# Pairing a minibinder with the strand edge of a thioesterase

An exposed strand edge poses an awkward chemical problem. Its backbone offers hydrogen bonds, but water can satisfy those too, so a binder must align with it while also accommodating the charged and greasy side chains nearby. The target here was a thioesterase family protein from Bacteroidota, and the binder was a 68-residue miniprotein.

Target sequence: MNKFQLKIKPKASDFDAMDHINNVVYLQWVQDVAEAHWKHISGENDDQINLWVALRHEIDYKKEIKPDEKIVAETWVNSMEGVRSERMTRIFNPETDQTKAEARTFWCLLDAKSKRPKRIPEEMKRRYGTI

Starting binder: MAKLKEIEFEVDADFSDNIEAVRKVLKEALKLAKKEGKISDRVNRLGLYPEGDYIFVELNGYRFKFKR

Computed backbone of the complex, before any changes:
């Protein structure tokens, strides 16, 4: 499996009045790192023919993120079968290795033009390291 | 199980559109969950998935249904 990391810098606007990160912000980070990972493995024409859509997000909130804490989002594709992929994401402090949240997202590959589900190409599986 | 709640808004399966629609739906789901006493102060687990004309939000195992 090919793991990908994205450095996260929480903004002051990401915190609510009680100094807790808004729950939707974690989901934004999950999508940000998934997009960055896709751009990392994709070729120039891949966005013209491929579209990934989220079928389901699942997030477990573990520990609170403190202001000014260093945060990394690490993601990998755990499996790819047919038209679907299962992506895992871990949001953590790299200095303490403390997990803040864990996410599992199911994605469906669509043809960008027709919007119909299409089978994940073997080369794409290789680029994500699922084969 | 969570009560049915209808909220009209557009939801697209694109990355950016999903997040914006999710933010709105999550806010409404949190309000409803607090009003009904399902969540007092903290969400430990979020589930989110669109299906047909609906978006489902799960908060601490309670499911809320919103029309998109």
């Amino acid at each position: 499996m090919n793991k990908f990391q994205l450095k996260i810098k929480p903004k002051a606007s990401d915190f609510d009045a009680m100094d807790h990160i808004n729950n939707v912000v974690y989901l934004q980070w999950v999508q940000d790192v998934a997009e960055a990972h896709w751009k990392h493995i994709s070729g120039e024409n891949d966005d013209q023919i491929n579209l990934w859509v989220a079928l389901r997000h699942e997030i477990d909130y573990k520990k609170e993120i403190k202001p000014d804490e260093k945060i990394v989002a690490e993601t990998w594709v755990n499996s790819m079968e047919g038209v679907r992929s299962e992506r895992m994401t871990r949001i953590f402090n790299p200095e303490t290795d403390q997990t803040k949240a864990e996410a599992r997202t199911f994605w469906c590959l669509l043809d960008a033009k027709s919007k119909r589900p299409k089978r994940i190409p073997e080369e794409m599986k290789r680029r994500y390291g699922t084969i | 199980m969570a009560k049915l709640k209808e909220i009209e808004f557009e939801v697209d399966a694109d990355f950016s559109d999903n997040i914006e629609a999710v933010r709105k739906v999550l806010k409404e789901a949190l309000k409803l969950a607090k009003k009904e006493g399902k969540i007092s102060d903290r969400v430990n687990r979020l589930g989110l998935y669109p299906e047909g004309d609906y978006i489902f939000v799960e908060l601490n195992g309670y499911r809320f249904k919103f029309k998109r």

All structures and effects on binding described here were computed, and none was tested by experiment.

In the starting model, the binder's second strand and the loop before it ran along target residues R56 to Y61. The binder's first helix lay against a target helix bearing N23, V24, L27 and Q28. Every change below was made in the binder, each step starting from the best design so far.

## Step 1: A13N, V22L, V43M

Binder loop residues A13 and V43 rested on the target's V53 and Y61, respectively, while helix residue V22 grazed the target's V24 and L27. The binder bearing A13N, V22L and V43M was predicted to engage the target far less tightly than the starting design. No reliable bound arrangement emerged. All three side chains grew, so crowding was possible, but no single change could be blamed.

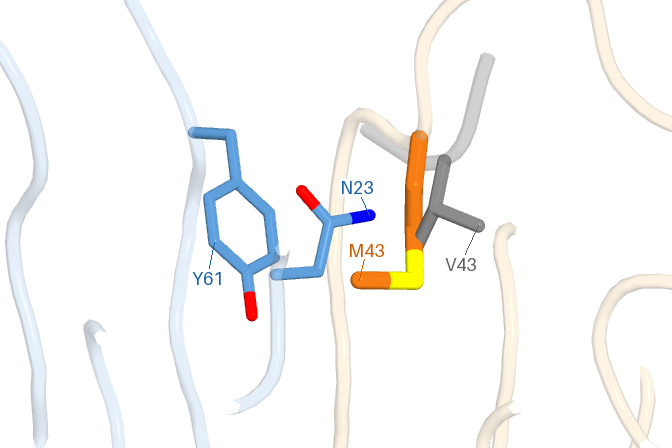
V43M is shown near target N23 and Y61, with the old side chain gray, the new one orange and target residues blue, as in all the close-ups. Only one of the repeated predictions is pictured each time, with dashes for its possible hydrogen bonds; the description keeps to bonds found in a majority of the models.

## Step 2: L46H

L46, on the binder's second strand, made a backbone hydrogen bond with target I59 and packed against I59 and Y61. The computed verdict on L46H was greatly reduced binding, with no convincing complex. Histidine keeps the same backbone groups, so the side chain was the likely cause: a polar, flat ring probably suited this hydrophobic spot poorly.

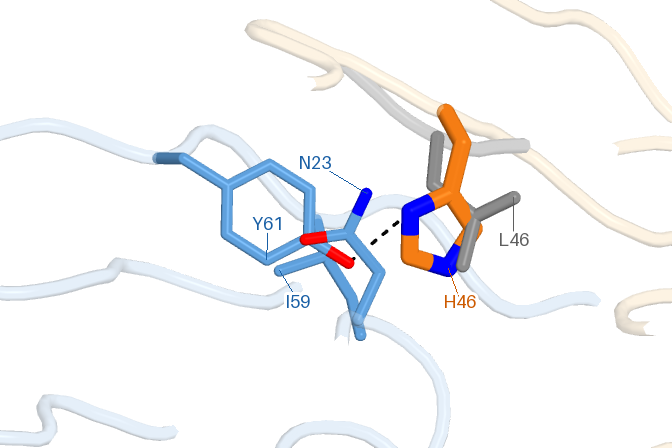
L46H is shown with target N23, I59 and Y61.

## Step 3: R23M, N44Q, L46F

The binder's R23 lay against target V24, its N44 paired backbone to backbone with Y61, and its L46 sat on I59 and Y61. With R23M, N44Q and L46F, it was expected to bind far less avidly than the best design so far. Its placement became uncertain. Phenylalanine is hydrophobic, so shape might also have mattered at position 46, although either companion change could have been responsible.

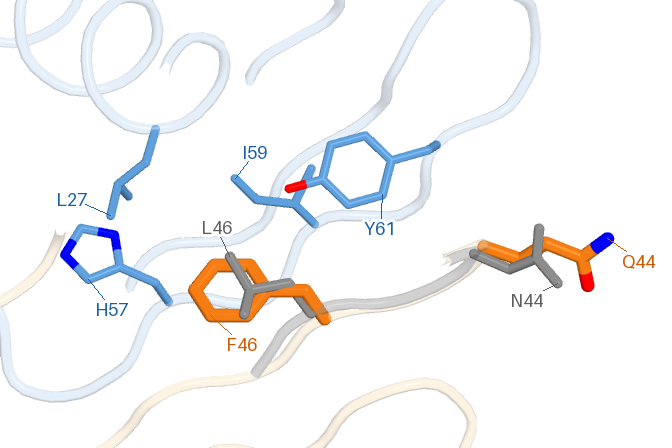
L46F and N44Q are shown with target L27, H57, I59 and Y61.

## Step 4: R23Y, L26N, Y49Q

On the binder's helix, R23 touched target V24 and L26 covered N23 and V24. On its strand, Y49 leaned against target R56. With R23Y, L26N and Y49Q, modeled engagement was much weaker, and no dependable pose was found. Losing the leucine's hydrophobic surface was one plausible cause among several.

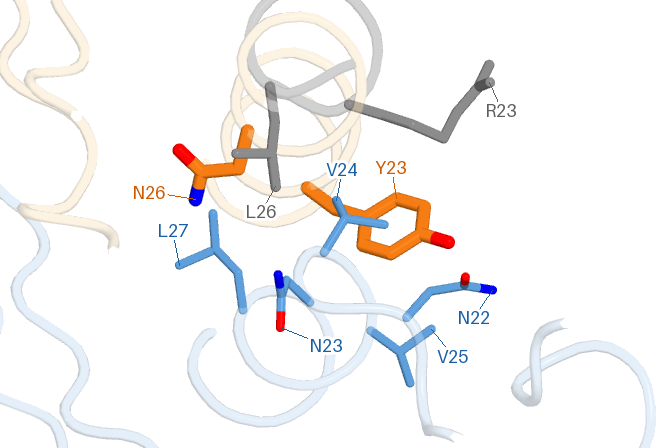
R23Y and L26N, laid onto the earlier design's pose, are shown with target N22, N23, V24, V25 and L27.

## Step 5: I19Y, L30N, R45W

Binder I19 packed against target L27 and Q28, L30 brushed target N23, and R45 formed salt bridges with target E58 and D60. The predicted verdict on I19Y, L30N and R45W was sharply reduced binding. The binder had no trustworthy position on the target. Two large rings may have been hard to accommodate, but their effects were not separated from that of L30N.

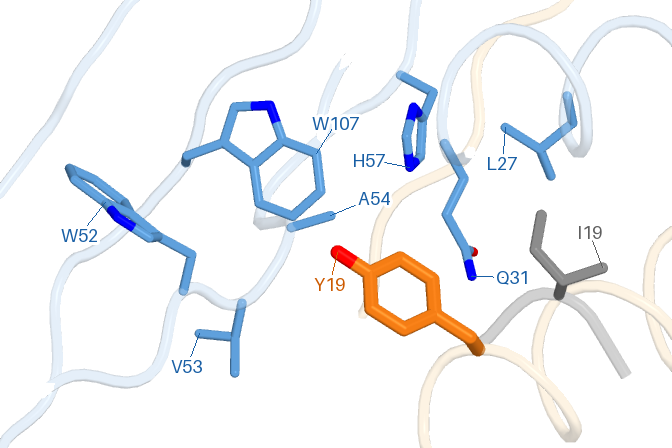
I19Y is shown with target L27, Q31, W52, V53, A54, H57 and W107.

## Step 6: L30K, I39L, L46I

Binder L30 only skimmed target N23, loop residue I39 had no steady contact, and L46 held its place on target I59 and Y61. The binder with L30K, I39L and L46I was expected to bind far less avidly, and it could not be placed with confidence. Isoleucine branches closer to the backbone than leucine and might have fitted differently, though this combination could not establish that.

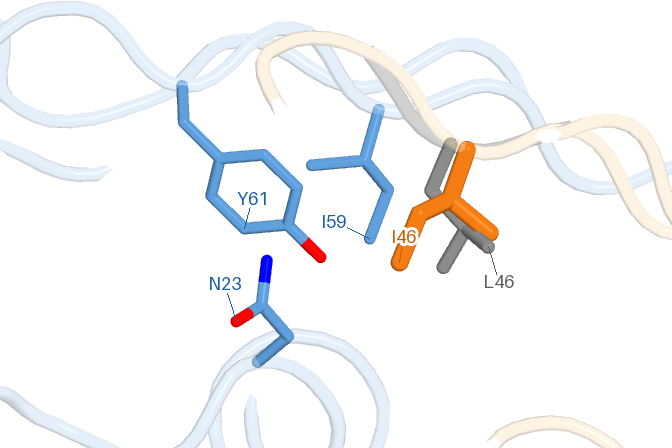
L46I is shown with target N23, I59 and Y61.

## Step 7: R45Y

Binder R45 paired with the target's acidic E58 and D60, but also lay near the like charge of target R104. The binder bearing R45Y was predicted to engage about as tightly as the best design so far, and the change was not kept. The tyrosine packed against E58 without salt bridges. Those bridges thus appeared replaceable, perhaps because new packing and relief from repulsion offset their loss.

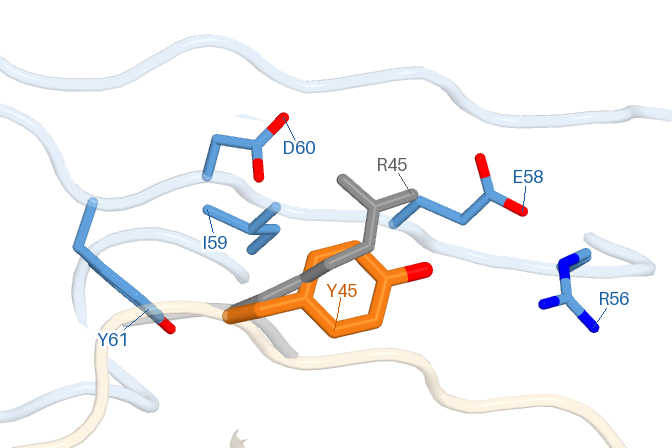
R45Y is shown with target R56, E58, I59, D60 and Y61.

## Step 8: A13I, N44L

Binder A13 touched target V53, and N44 hydrogen-bonded to target Y61 through the backbone. The computed verdict on A13I and N44L was reduced binding. L44 preserved the backbone bond, while I13 made no lasting contact. Neither larger hydrophobic side chain found a partner to pack against, which may have made them liabilities.

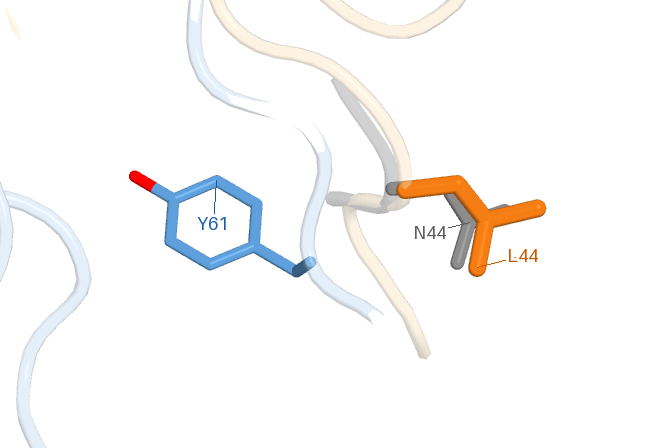
N44L is shown beside target Y61.

## Step 9: L30I, R45E

Binder L30 sat at the fringe of target N23, and R45 faced target E58 and D60. With L30I and R45E, the binder was expected to bind much less avidly, and no credible complex formed. A glutamate beside two acids would probably be repelled, which would explain why a neutral tyrosine had been tolerated here. A contribution from L30I could not be excluded.

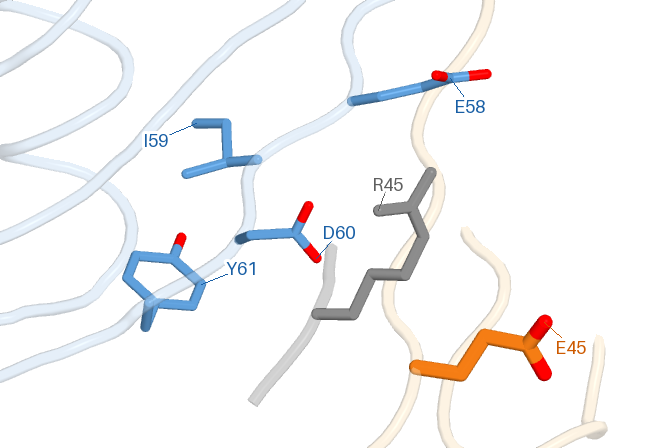
R45E, laid onto the earlier design's pose, is shown with target E58, I59, D60 and Y61.

## Step 10: N44K, Y49N

Binder N44 made its backbone bond to target Y61, and Y49 rested on target R56. The binder bearing N44K and Y49N was predicted to engage more tightly, and it became the best design so far.

K44 kept the backbone bond, while N49 only grazed target L55. Elsewhere, binder N18 gained a hydrogen bond to target Q31, and binder V22 and V43 packed against target V24 and N23, respectively. Binder L46 lost its packing on I59, and the binder's own E58 lost a salt bridge to target R56. The benefit may have come from a small resettling of the interface, since neither new side chain explained it.

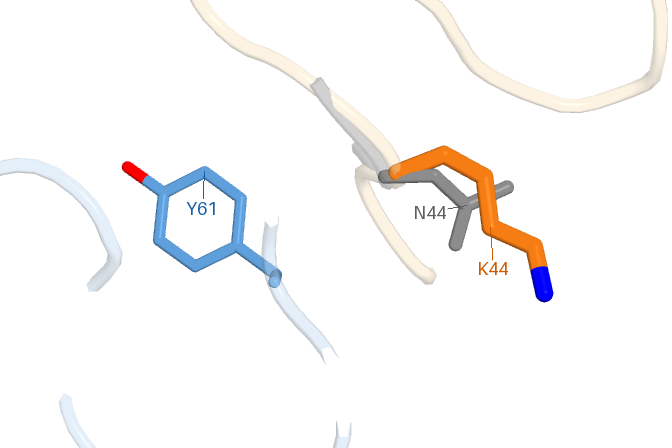
N44K is shown beside target Y61.

## Step 11: E20S, L46P, L48Y

Binder E20 had no steady target contact. L46 and L48 made backbone bonds to target I59 and H57, with their side chains on Y61 and H57, respectively. The predicted verdict on E20S, L46P and L48Y was greatly reduced binding, without a reliable pose. Proline lacks a backbone NH and tends to disrupt strands, making it the leading suspect, though it was not tested alone.

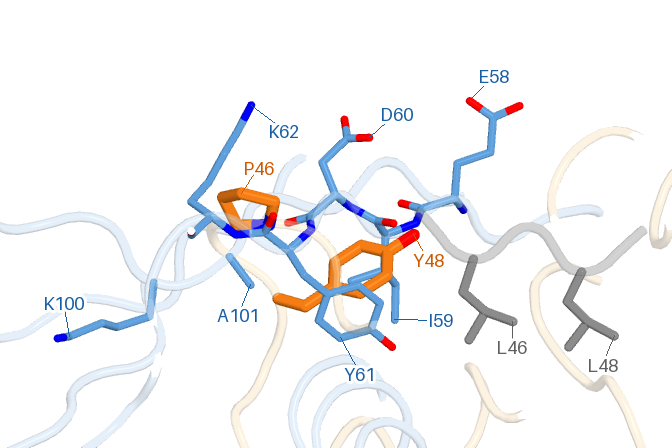
L46P and L48Y, laid onto the earlier design's pose, are shown with target E58, I59, D60, Y61, K62, K100 and A101.

## Step 12: R23K

Binder R23 lay across target V24. The binder with R23K was expected to bind about as avidly as the best design so far, which stayed in place. Lysine packed against the same valine. The contact probably relied on the hydrocarbon stem that both residues share.

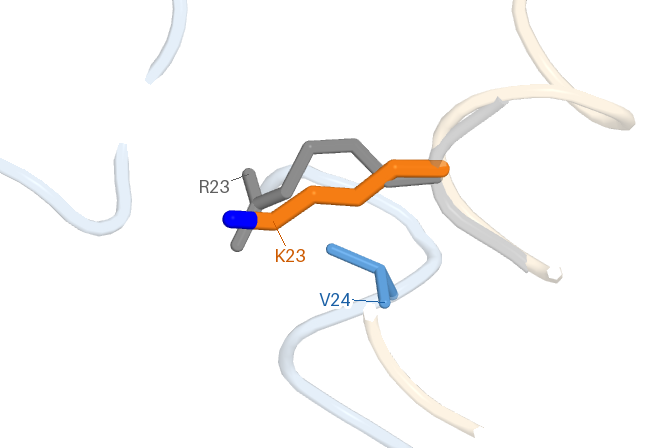
R23K is shown beside target V24.

## Step 13: L26F

Binder L26 fitted against N23 and V24 on the target's helix. With L26F, modeled engagement was far weaker, and the binder had no well-defined placement. Hydrophobicity alone was apparently insufficient. The larger, rigid ring may have crowded the meeting of the helices or disturbed the binder's own packing.

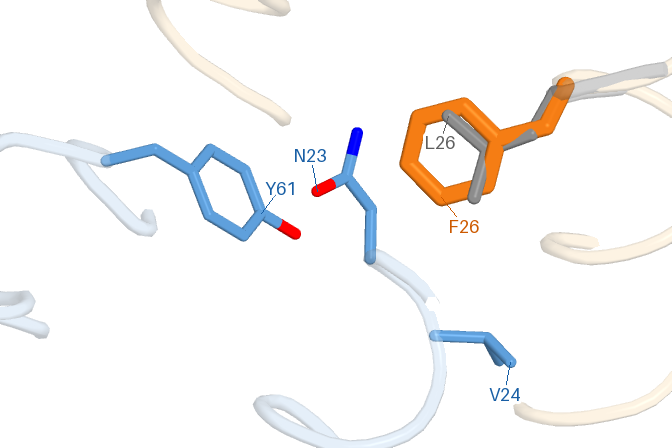
L26F is shown with target N23, V24 and Y61.

## Step 14: A13Y, G47I, N49Y

Binder A13 now had no steady contact, G47 scarcely reached target H57 and E58, and N49 skimmed target L55. The computed verdict on A13Y, G47I and N49Y was improved binding, and all three were carried forward.

I47 packed against target E58, the restored Y49 returned to R56, and Y13 had no stable target partner. Binder L46 regained its packing on I59, while N18 lost its bond to target Q31 and both I19 and V22 came away from target V24. Isoleucine favors strands much more than glycine does, so a firmer, better-packed strand was a reasonable explanation, although the credit could not be divided.

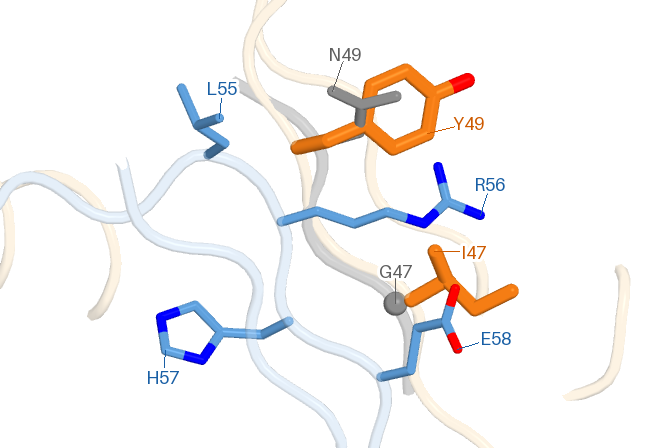
G47I and N49Y are shown with target L55, R56, H57 and E58.

## Step 15: I19Y, V43H

Binder I19 packed against target L27 and Q31, and V43 against target N23 and Y61. The binder with I19Y and V43H was expected to bind far less avidly.

The pose shifted. Y19 contacted target Q31 and W107 but left L27, and H43 held no steady contact. Binder P50 reached target L55, while binder R42 lost its packing and salt bridge with target E64. The two rings may have displaced the binder, costing more than the new contacts returned.

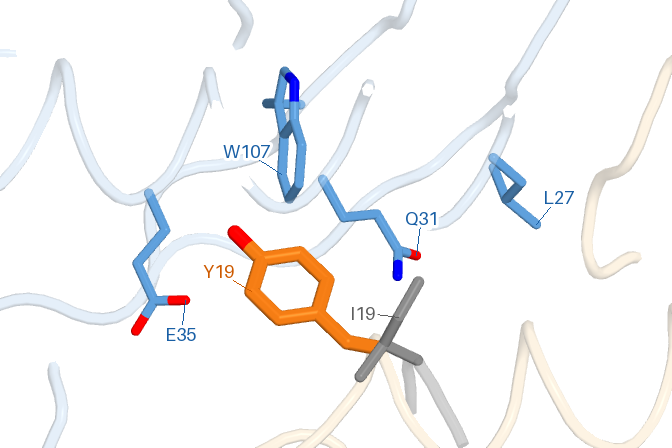
I19Y is shown with target L27, Q31, E35 and W107.

## Step 16: L30E

L30, on the binder's helix, made only glancing contact with target N23. The binder bearing L30E was predicted to engage more tightly and became the best design so far.

The glutamate formed a hydrogen bond with N23. Because this change came alone, it could take the credit, and a carboxylate able to accept a bond from the asparagine's amide was the likely reason. Asparagine, lysine and isoleucine had appeared here only alongside other changes, so their individual effects remained unknown.

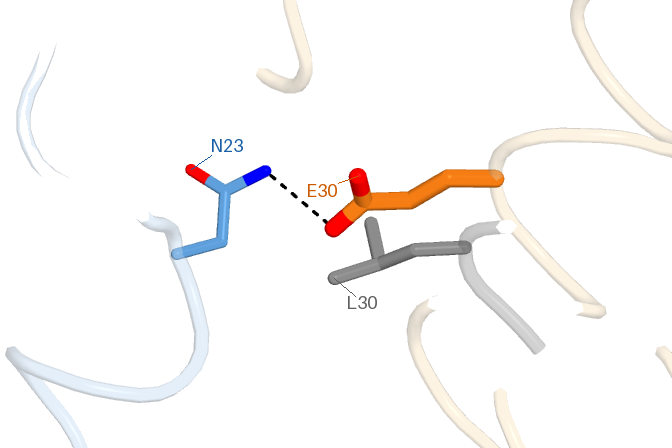
L30E is shown beside target N23.

## Step 17: I19L, R23K, L48I

Binder I19 touched target V24, L27 and Q28, R23 touched V24, and L48 made only its backbone bond to H57. The predicted verdict on I19L, R23K and L48I was improved binding, and the set was kept.

L19 packed against target L27, Q28 and Q31. K23 stayed on V24 and added packing and a hydrogen bond with Q28, while I48 retained the backbone bond and also packed against H57. Binder K27 and E30 settled against target V24 and N23, respectively. These modest changes of shape seemed to improve the fit. R23K alone had been neutral earlier, so any benefit from it probably depended on its new surroundings.

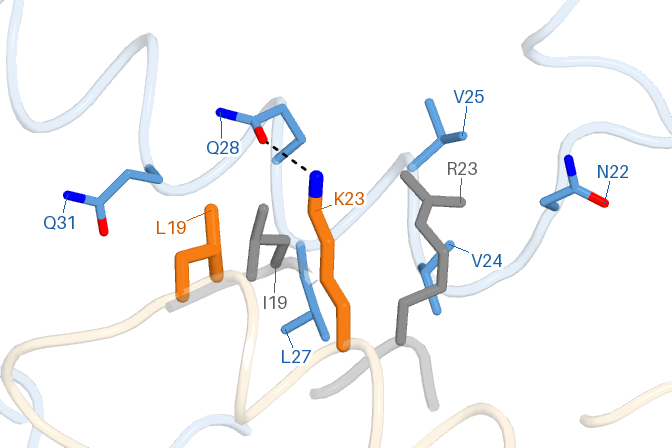
I19L and R23K are shown with target N22, V24, V25, L27, Q28 and Q31.

## Step 18: D12E, V22F, F56Y

Binder D12, in a loop, and F56, on the third strand, had no steady target contacts, and V22 just brushed target L27. The binder with D12E, V22F and F56Y was expected to bind about as avidly as the best design so far, and the changes were not adopted. F22 reached target H57 and binder F15 touched target L110, while E12 and Y56 stayed clear. The contacts did not explain why the added packing brought no gain.

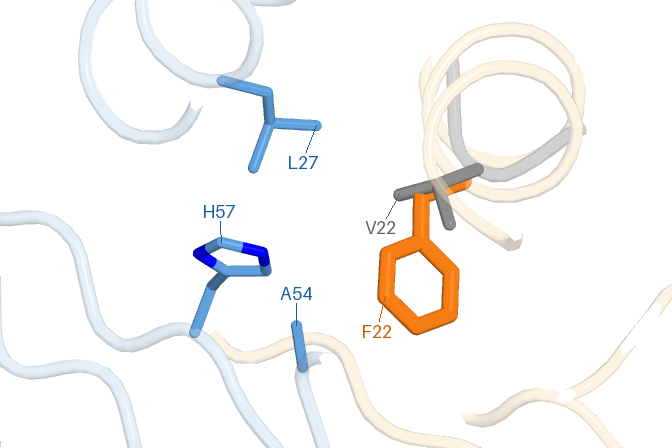
V22F is shown with target L27, A54 and H57.

## What this target wants from a binder

The best design overall came from step 17 and differed from the start by A13Y, I19L, R23K, L30E, N44K, G47I and L48I. It had a confidently modeled interface and was predicted to bind far better than the starting design.

Final binder: MAKLKEIEFEVDYDFSDNLEAVKKVLKEAEKLAKKEGKISDRVKRLIIYPEGDYIFVELNGYRFKFKR

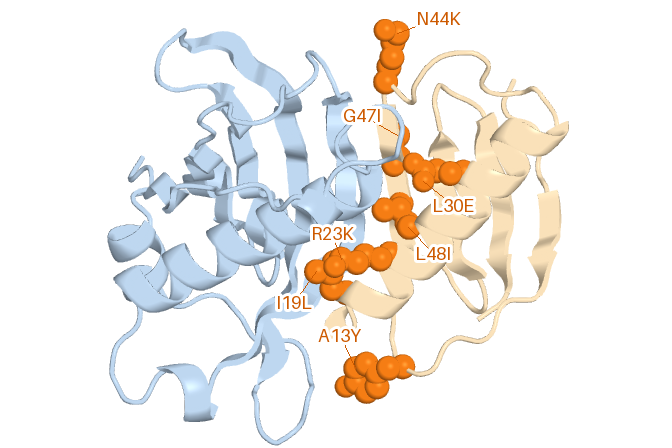
The final complex is shown with the target pale blue, the binder pale orange and the side chains that differ from the start as orange spheres.

The predictions favored an intact strand pairing, with the backbones of binder K44, L46 and I48 bonded to target Y61, I59 and H57. Position 46 did best as leucine, nestled among target L27, I59 and Y61. The favored design also set branched aliphatic side chains at 43, 47 and 48 against target Y61, E58 and H57, with Y49 on R56 and R42 paired with E64. Position 45 accepted arginine or tyrosine beside target E58 and D60.

Against the target's helix, the predictions favored leucines at binder positions 19 and 26, a long, flexible side chain such as lysine at 23 to reach V24 and Q28, and glutamate at 30 to bond with N23.

The clearest things to avoid were histidine at 46 and phenylalanine at 26, each very damaging on its own in the models. With less certainty, because they came in combinations, the predictions also disfavored other replacements of L46, tyrosine at 19, replacing V43 with methionine or histidine, and an acid at 45.